# Editing a nanobody against a HicB-like antitoxin domain

An isoleucine on one of the target's strands is the hub of this binding site, offering its side chain for packing and its backbone for hydrogen bonding. The target is a protein containing a HicB-like antitoxin domain, and the binder is a 123-residue nanobody.

Target sequence: MENKTFTAVIHREDNLFVAECPEVGTISQGASIDEALENLKEATELYLEDFPMPQTGKPFITTFDTVSHG

Starting nanobody: EVKLVESGGGLVQPGGSLRLSCAASGGNFSKYVMGWYRQTPGKQRDLVADILTERYTNYGDSVKGRFTISRDNTKNTVYLQMNSLKPEDTAVYYCARSAYGVLGSDYEPYAYWGQGTQVTVSS

Predicted structure:
């Protein structure tokens, strides 16, 4: 039994949350962060059944802020 | 049960415009990538455009700049505005609800499909 880990990047867009899996390219959305994540997981699992991917190492994930407006 | 109903097809002269609509019922509409595909006899369906949100859209190269996809989640409807139509745009146009959620995908074996609407651009 294999356990594979994928990344979800989630952001708010208007009244919805958009979730993307950068390793696979699947995208979904939901009314909450948890819903968007669950929808993304479902879509990604279905895609991987037809297009399996080898698991690479876990990514290092961080954020940063920019200063704009000159 | 998921149902997709296309409308707005017809006969139009080259250079003309049409607006296709797809009304969705029987399921959660807003979470899915929705798309427009087209098919001529004897060929596979080709992706025309798909959309998750206004900021996440994709267009086939041959229609980019001429067609615009949009959606209204309050009406469970997706639209395709087709401008500057050419004879090569003649096809049956199908609305689809994607299962994979991959923008730009030409392979959707689990998608739900509408019945199609004919668009004919006569020269």
């Amino acid at each position: 039994m294999e356990n594979k880990t994928f990344t979800a990047v989630i952001h708010r867009e208007d009244n919805l949350f958009v979730a993307e899996c950068p390793e696979v390219g699947t995208i979904s959305q939901g009314a909450s962060i948890d819903e968007a994540l669950e929808n993304l997981k479902e879509a990604t699992e279905l895609y991987l059944e037809d297009f399996p991917m080898p698991q690479t190492g876990k990514p290092f994930i961080t954020t940063f802020d920019t200063v704009s407006h000159g | 049960e998921v149902k997709l109903v296309e409308s707005g097809g017809g006969l139009v002269q080259p250079g003309g415009s049409l607006r296709l609509s797809c009304a969705a019922s029987g399921g959660n509409f807003s979470k899915y990538v929705m798309g427009w595909y087209r098919q001529t006899p004897g060929k596979q369906r080709d992706l025309v455009a798909d959309i998750l949100t206004e900021r996440y859209t994709n267009y086939g190269d041959s229609v980019k700049g001429r067609f615009t996809i949009s959606r209204d989640n309050t009406k469970n409807t997706v639209y395709l505005q087709m401008n500057s139509l050419k004879p090569e745009d003649t096809a049956v146009y199908y609305c689809a609800r994607s299962a994979y959620g991959v923008l730009g995908s030409d392979y959707e074996p689990y998608a739900y499909w509408g019945q199609g609407t004919q668009v004919t651009v006569s020269s």

Numbering runs sequentially along each chain and follows no antibody scheme. Every structure and every change in binding described here is computed, not measured.

That isoleucine is target I27. The nanobody's CDR2 loop rests against it and CDR3 pairs with its backbone, while CDR1 bonds to the same strand at S28 and Q29. CDR1 and CDR3 also reach a helical stretch of the target. Each mutant is made from, and compared with, the best design so far, called the working design.

## 1. S30N, L52I and Y100N

This mutant is predicted to bind less tightly than the starting design, which stays in place. Originally, binder S30 makes a backbone hydrogen bond to target Q29, binder L52 covers target I27 through Q29, and binder Y100 lies against target L46, Y47 and F51 while bonding to D50. The mutant cannot be placed reliably. Losing the aromatic ring is a plausible cost, but no edit is isolated.

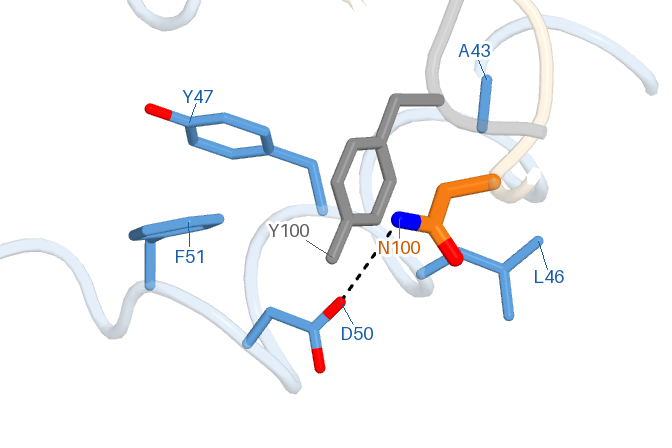
Y100N, with the old side chain in gray, the new one in orange, and target A43, L46, Y47, D50 and F51 in blue. Throughout, dashed lines are the polar contacts of just the one model drawn; the description keeps to bonds found in a majority of the models.

## 2. A99D

Given A99D, predicted binding rises, and this mutant becomes the working design. Alanine at this CDR3 position only grazes A43 and L46 on the target helix, and aspartate does the same. The contacts do not explain the gain.

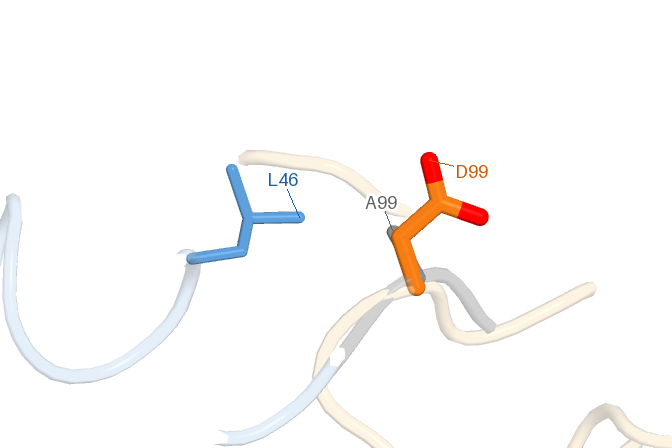
The binder edit A99D beside target L46.

## 3. L52Y, D99L and Y100G

The computed verdict on L52Y, D99L and Y100G is much worse binding, so none is kept. Tyrosine adds bulk where binder L52 fits against the target strand, leucine replaces the newly gained aspartate, and glycine removes the ring that covered target L46, Y47, D50 and F51. Any of these could hurt, and there is no trustworthy structure to separate them.

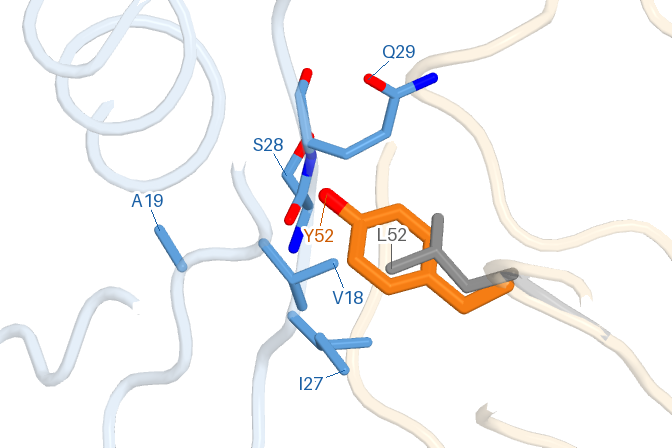
L52Y, laid onto the earlier design's pose, near target V18, I27, S28 and Q29.

## 4. K31N

The K31N mutant loses predicted affinity and is set aside. In CDR1, K31 lies along target N39, forms a salt bridge with E42 and makes a backbone hydrogen bond to S28. The new pose is uncertain, but asparagine is shorter and neutral, which suggests that reach, positive charge or both matter here.

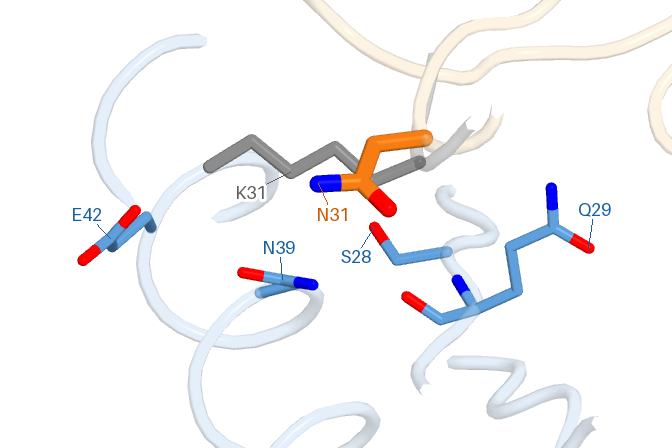
K31N with target S28, Q29, N39 and E42.

## 5. R55E, D99Y and Y110V

With R55E, D99Y and Y110V, modelled binding gets much worse, and the working design stands. Binder R55 had touched target E13 and formed a salt bridge with D14, so glutamate may be repelled. Binder Y110 had rested on target L46 and hydrogen-bonded to D50, a bond valine's side chain cannot make. Binder D99 is lost too, and without a dependable pose the blame cannot be divided.

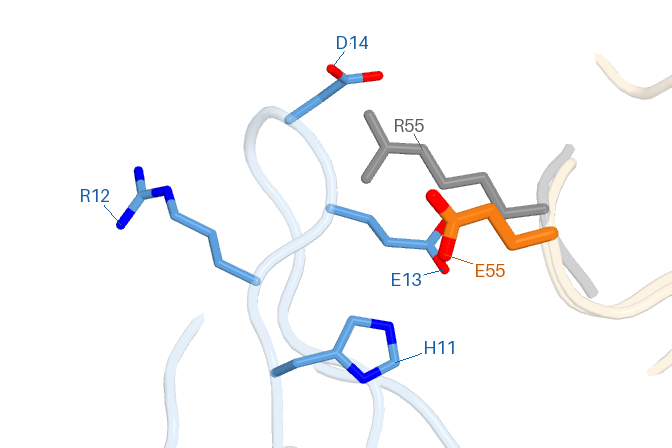
R55E beside target H11, R12, E13 and D14.

## 6. L52Y, Y100K and L103A

This mutant is expected to bind far less tightly than the working design and is dropped. Binder L52 and L103 had both leaned on target I27, and now one grows while the other shrinks. Lysine at binder position 100 could in principle pair with target D50, but it lacks tyrosine's broad, flat face. Disrupted packing is a reasonable guess, though no clear arrangement emerges.

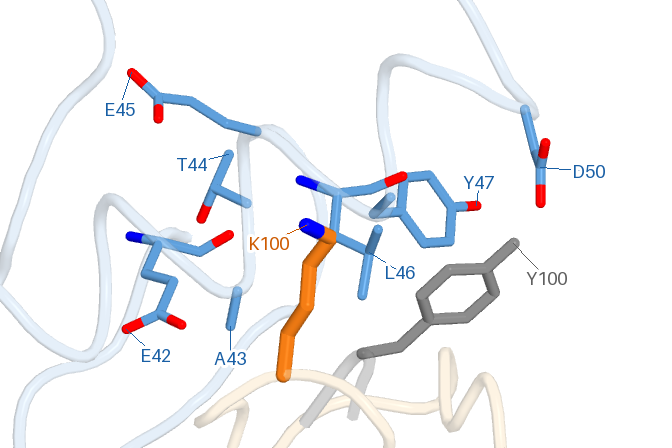
Y100K, laid onto the earlier design's pose, near target E42, A43, L46, Y47 and D50.

## 7. L103W

Predicted binding drops with L103W, so leucine stays. This CDR3 residue makes a nonpolar contact with target I27. Tryptophan is also hydrophobic, but its rigid double ring may be too large for the space. That remains an inference, since the mutant's position on the target is unresolved.

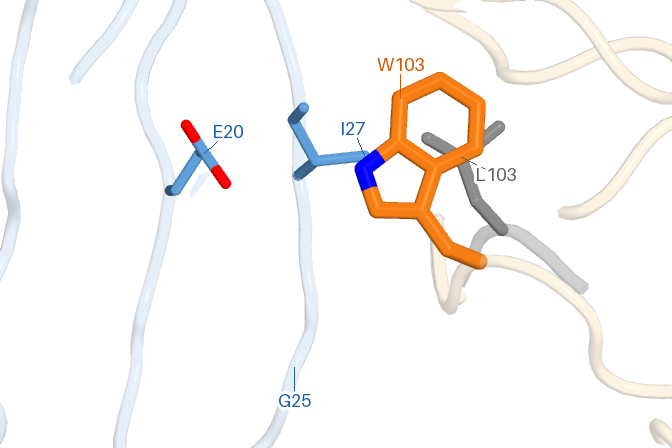
L103W with target E20, G25 and I27.

## 8. T53S

The computed verdict on T53S is greatly improved binding, and the edit joins A99D in the working design. Threonine in CDR2 had pressed against target E13 and hydrogen-bonded to it. Serine keeps the bond and gives up the packing. Elsewhere, binder V33 now meets target I27, and binder L52 gains a backbone hydrogen bond to target Q29. Removing a methyl group apparently lets neighboring residues settle onto the strand.

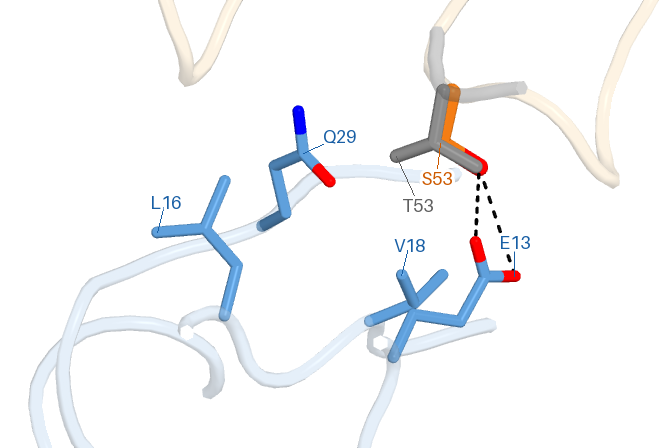
T53S among target E13, L16, V18 and Q29.

## 9. S30L, K31R and V102I

The mutant carrying S30L, K31R and V102I gains predicted affinity, and all three edits go forward. Binder L30 retains the backbone bond to target Q29 and adds packing against L16, Q29 and G30. Binder R31 preserves lysine's contacts, including the salt bridge, and also lies against target E42 and A43. Binder I102 touches target T26 and Y47 just as valine did, and binder N28 gains a hydrogen bond to target E35. Fuller CDR1 packing is a likely explanation, although this mutant separates none of the edits.

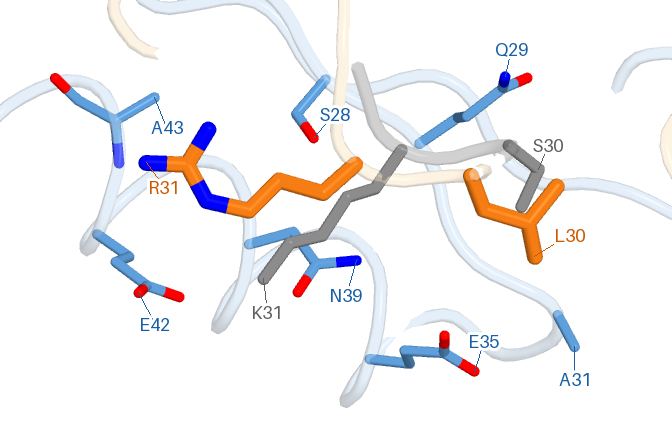
K31R and S30L with target S28, Q29, E35, N39, E42 and A43.

## 10. R31Y, L103N and Y110L

When it comes to R31Y, L103N and Y110L, predicted binding gets much worse, and the edits are discarded. They remove the charge that paired with target E42, put a polar amide where leucine met target I27, and take away the tyrosine that bonded to target D50. Each is a plausible loss, but the complex is too uncertain to show which dominates.

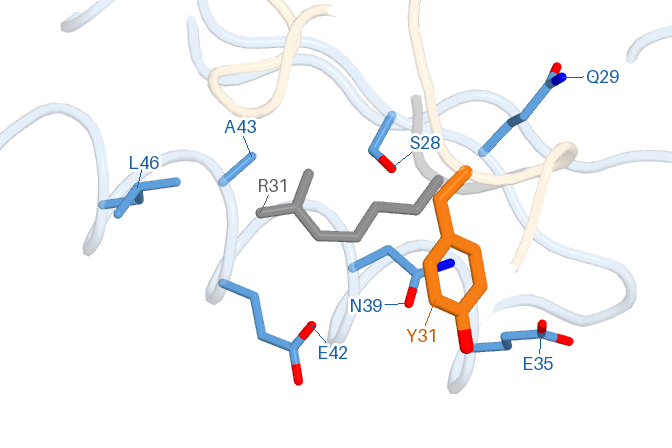
R31Y near target S28, N39, E42, A43 and L46.

## 11. I102V

The I102V mutant is predicted to bind about as tightly as the working design, which keeps its isoleucine. Either side chain sits against target T26 and Y47. The hydrogen bond from binder Y110 to target D50 disappears without evident cost. This reversal suggests that the gain in mutant 9 comes mainly from one or both CDR1 edits.

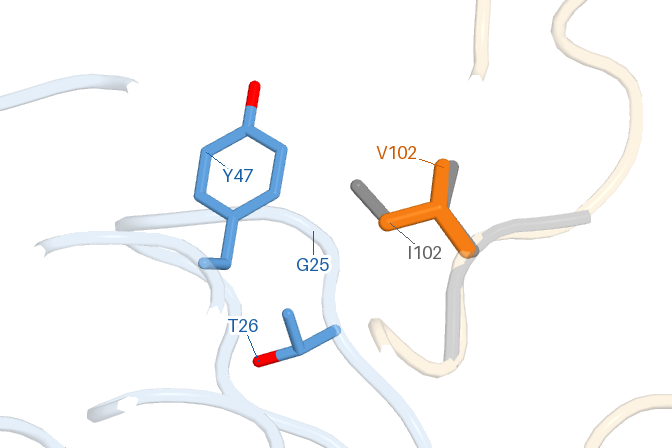
I102V beside target G25, T26 and Y47.

## 12. L30S, S53T and N58R

Given L30S, S53T and N58R, computed binding drops steeply, so the working design is unchanged. Binder S30 still meets target Q29 but misses L16 and G30. Binder T53 presses on target E13 and L16, while binder position 58 has no lasting contact before or after. Binder V33 leaves target I27, and binder N28 switches its bond from target E35 to N39. The two reversions are the likelier causes, in line with mutants 8 and 9.

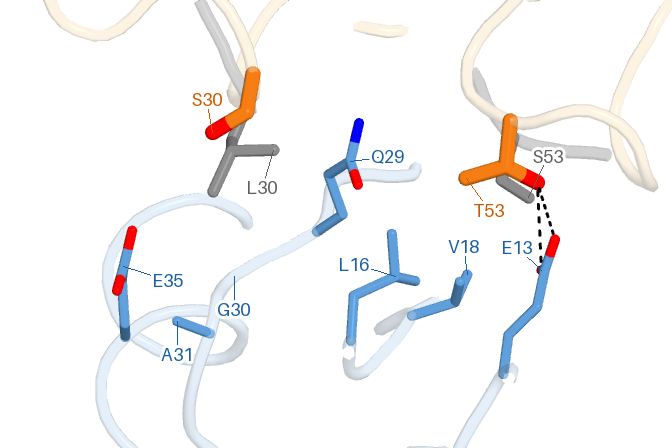
L30S and S53T with target E13, L16, V18, Q29, G30 and E35.

## 13. G101M

The modelled verdict on G101M is much weaker binding, and glycine stays. Methionine keeps this CDR3 position's backbone bond with target I27 and adds packing on S28 and A43, and other binder residues gain contacts too. However, binder R31 loses target A43, binder V33 loses target I27, and binder N28 loses target E35. A side chain here seems to wedge between strand and helix, displacing CDR1. New contacts can come at the expense of more useful ones.

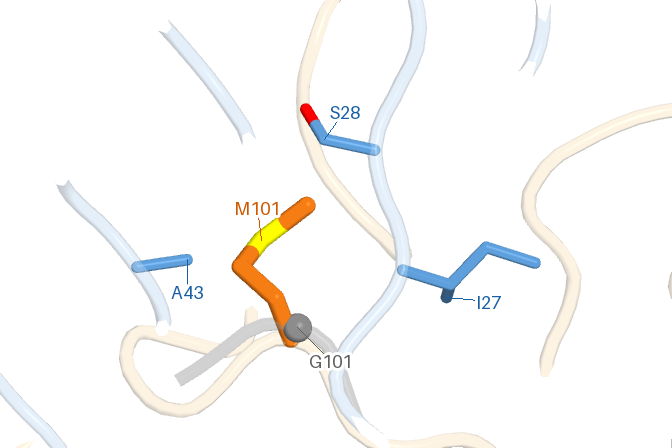
G101M with target I27, S28 and A43.

## 14. R31K, Y100N and G101F

This mutant loses a great deal of predicted affinity and is not kept. Binder K31 holds the salt bridge to target E42 but packs less broadly than arginine. Binder N100 only brushes target T26 and Y47, giving up tyrosine's hold on the helix. Binder F101 keeps the backbone bond and meets target T26 and A43, while binder V33 and L103 come off target I27. New backbone bonds from CDR2 to target E13 evidently do not compensate.

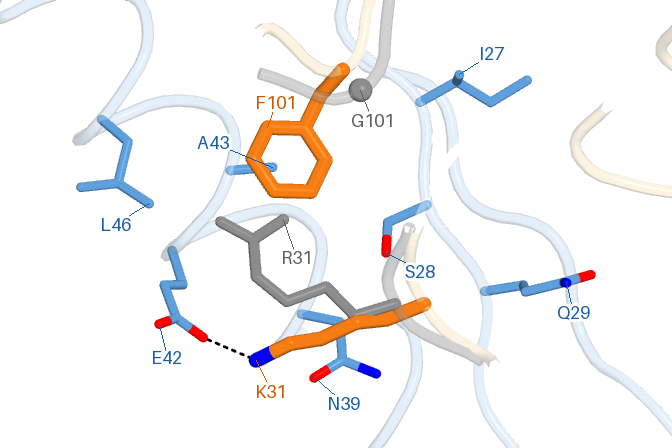
R31K and G101F near target I27, S28, N39, E42 and A43.

## 15. L30W

With L30W, predicted binding gets much worse, so leucine remains. Tryptophan touches the same target residues, L16, Q29 and G30, and keeps the backbone bond. The differences lie elsewhere: binder N28 loses its bond to target E35, and binder R31 stops packing against target E42 and A43, though it gains a bond to N39. The larger ring probably shifts CDR1 out of its favored position.

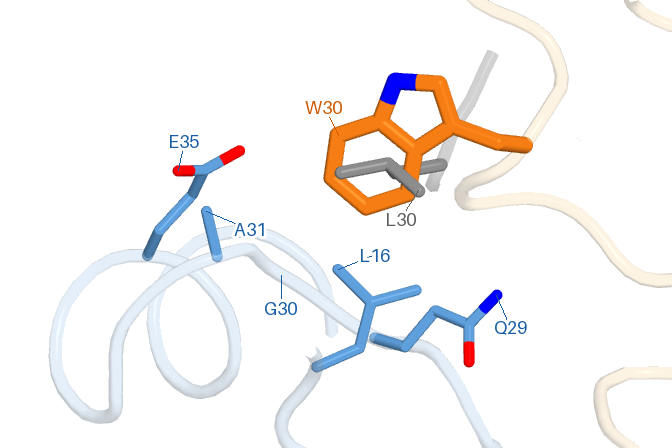
L30W with target L16, Q29, G30, A31 and E35.

## 16. S53R

The S53R mutant is expected to bind far less tightly than the working design, which retains serine. Arginine might look like a natural partner for target E13, to which serine hydrogen-bonds, yet it yields no convincing pose. Since even threonine fares much worse than serine, limited room seems to outweigh any charge attraction.

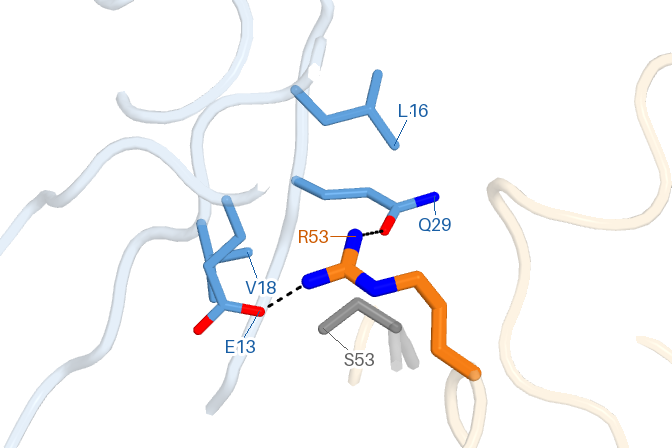
S53R among target E13, L16, V18 and Q29.

## 17. N28H, S53Y and Y100M

Predicted binding falls sharply with N28H, S53Y and Y100M, and none is adopted. The replaced binder residues had hydrogen-bonded to target E35, E13 and D50, respectively. The new contacts cannot be read with confidence, but crowding at position 53 and loss of the ring at position 100 would both fit earlier results.

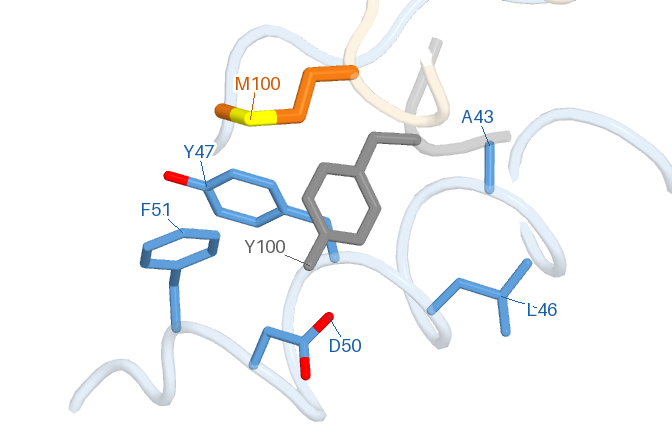
Y100M with target A43, L46, Y47, D50 and F51.

## The final design and what this target wants

The best design overall is mutant 9, which carries S30L, K31R, T53S, A99D and V102I. It is predicted to bind far better than the starting nanobody, and its interface is modelled with confidence.

Final sequence: EVKLVESGGGLVQPGGSLRLSCAASGGNFLRYVMGWYRQTPGKQRDLVADILSERYTNYGDSVKGRFTISRDNTKNTVYLQMNSLKPEDTAVYYCARSDYGILGSDYEPYAYWGQGTQVTVSS

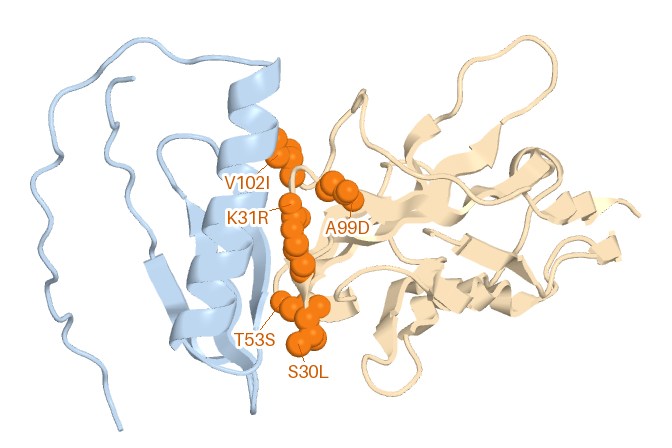
The whole final complex, with the target in pale blue, the binder in pale orange and the side chains that differ from the start as orange spheres.

The predictions favor a binder that lies closely along the target strand from I27 to Q29. Binder positions 30, 31, 52 and 101 supply backbone hydrogen bonds, while binder V33, L52, Y56 and L103 surround target I27 with nonpolar surface. In CDR1, the favored pair is a medium-sized hydrophobic residue at 30, against target L16, and a long, positive one at 31, reaching target E42.

On the helix, the favored design keeps binder Y100 and Y110 against target L46 and D50, although neither tyrosine is ever edited alone. Binder position 102 accepts valine or isoleucine, and position 99 prefers aspartate to alanine for reasons the contacts leave open.

Above all, the predictions favor small residues where room appears scarce: serine at binder position 53, bonding to target E13, and glycine at 101. They argue against added bulk at binder positions 30, 53, 101 and 103, and against a short, neutral side chain at 31.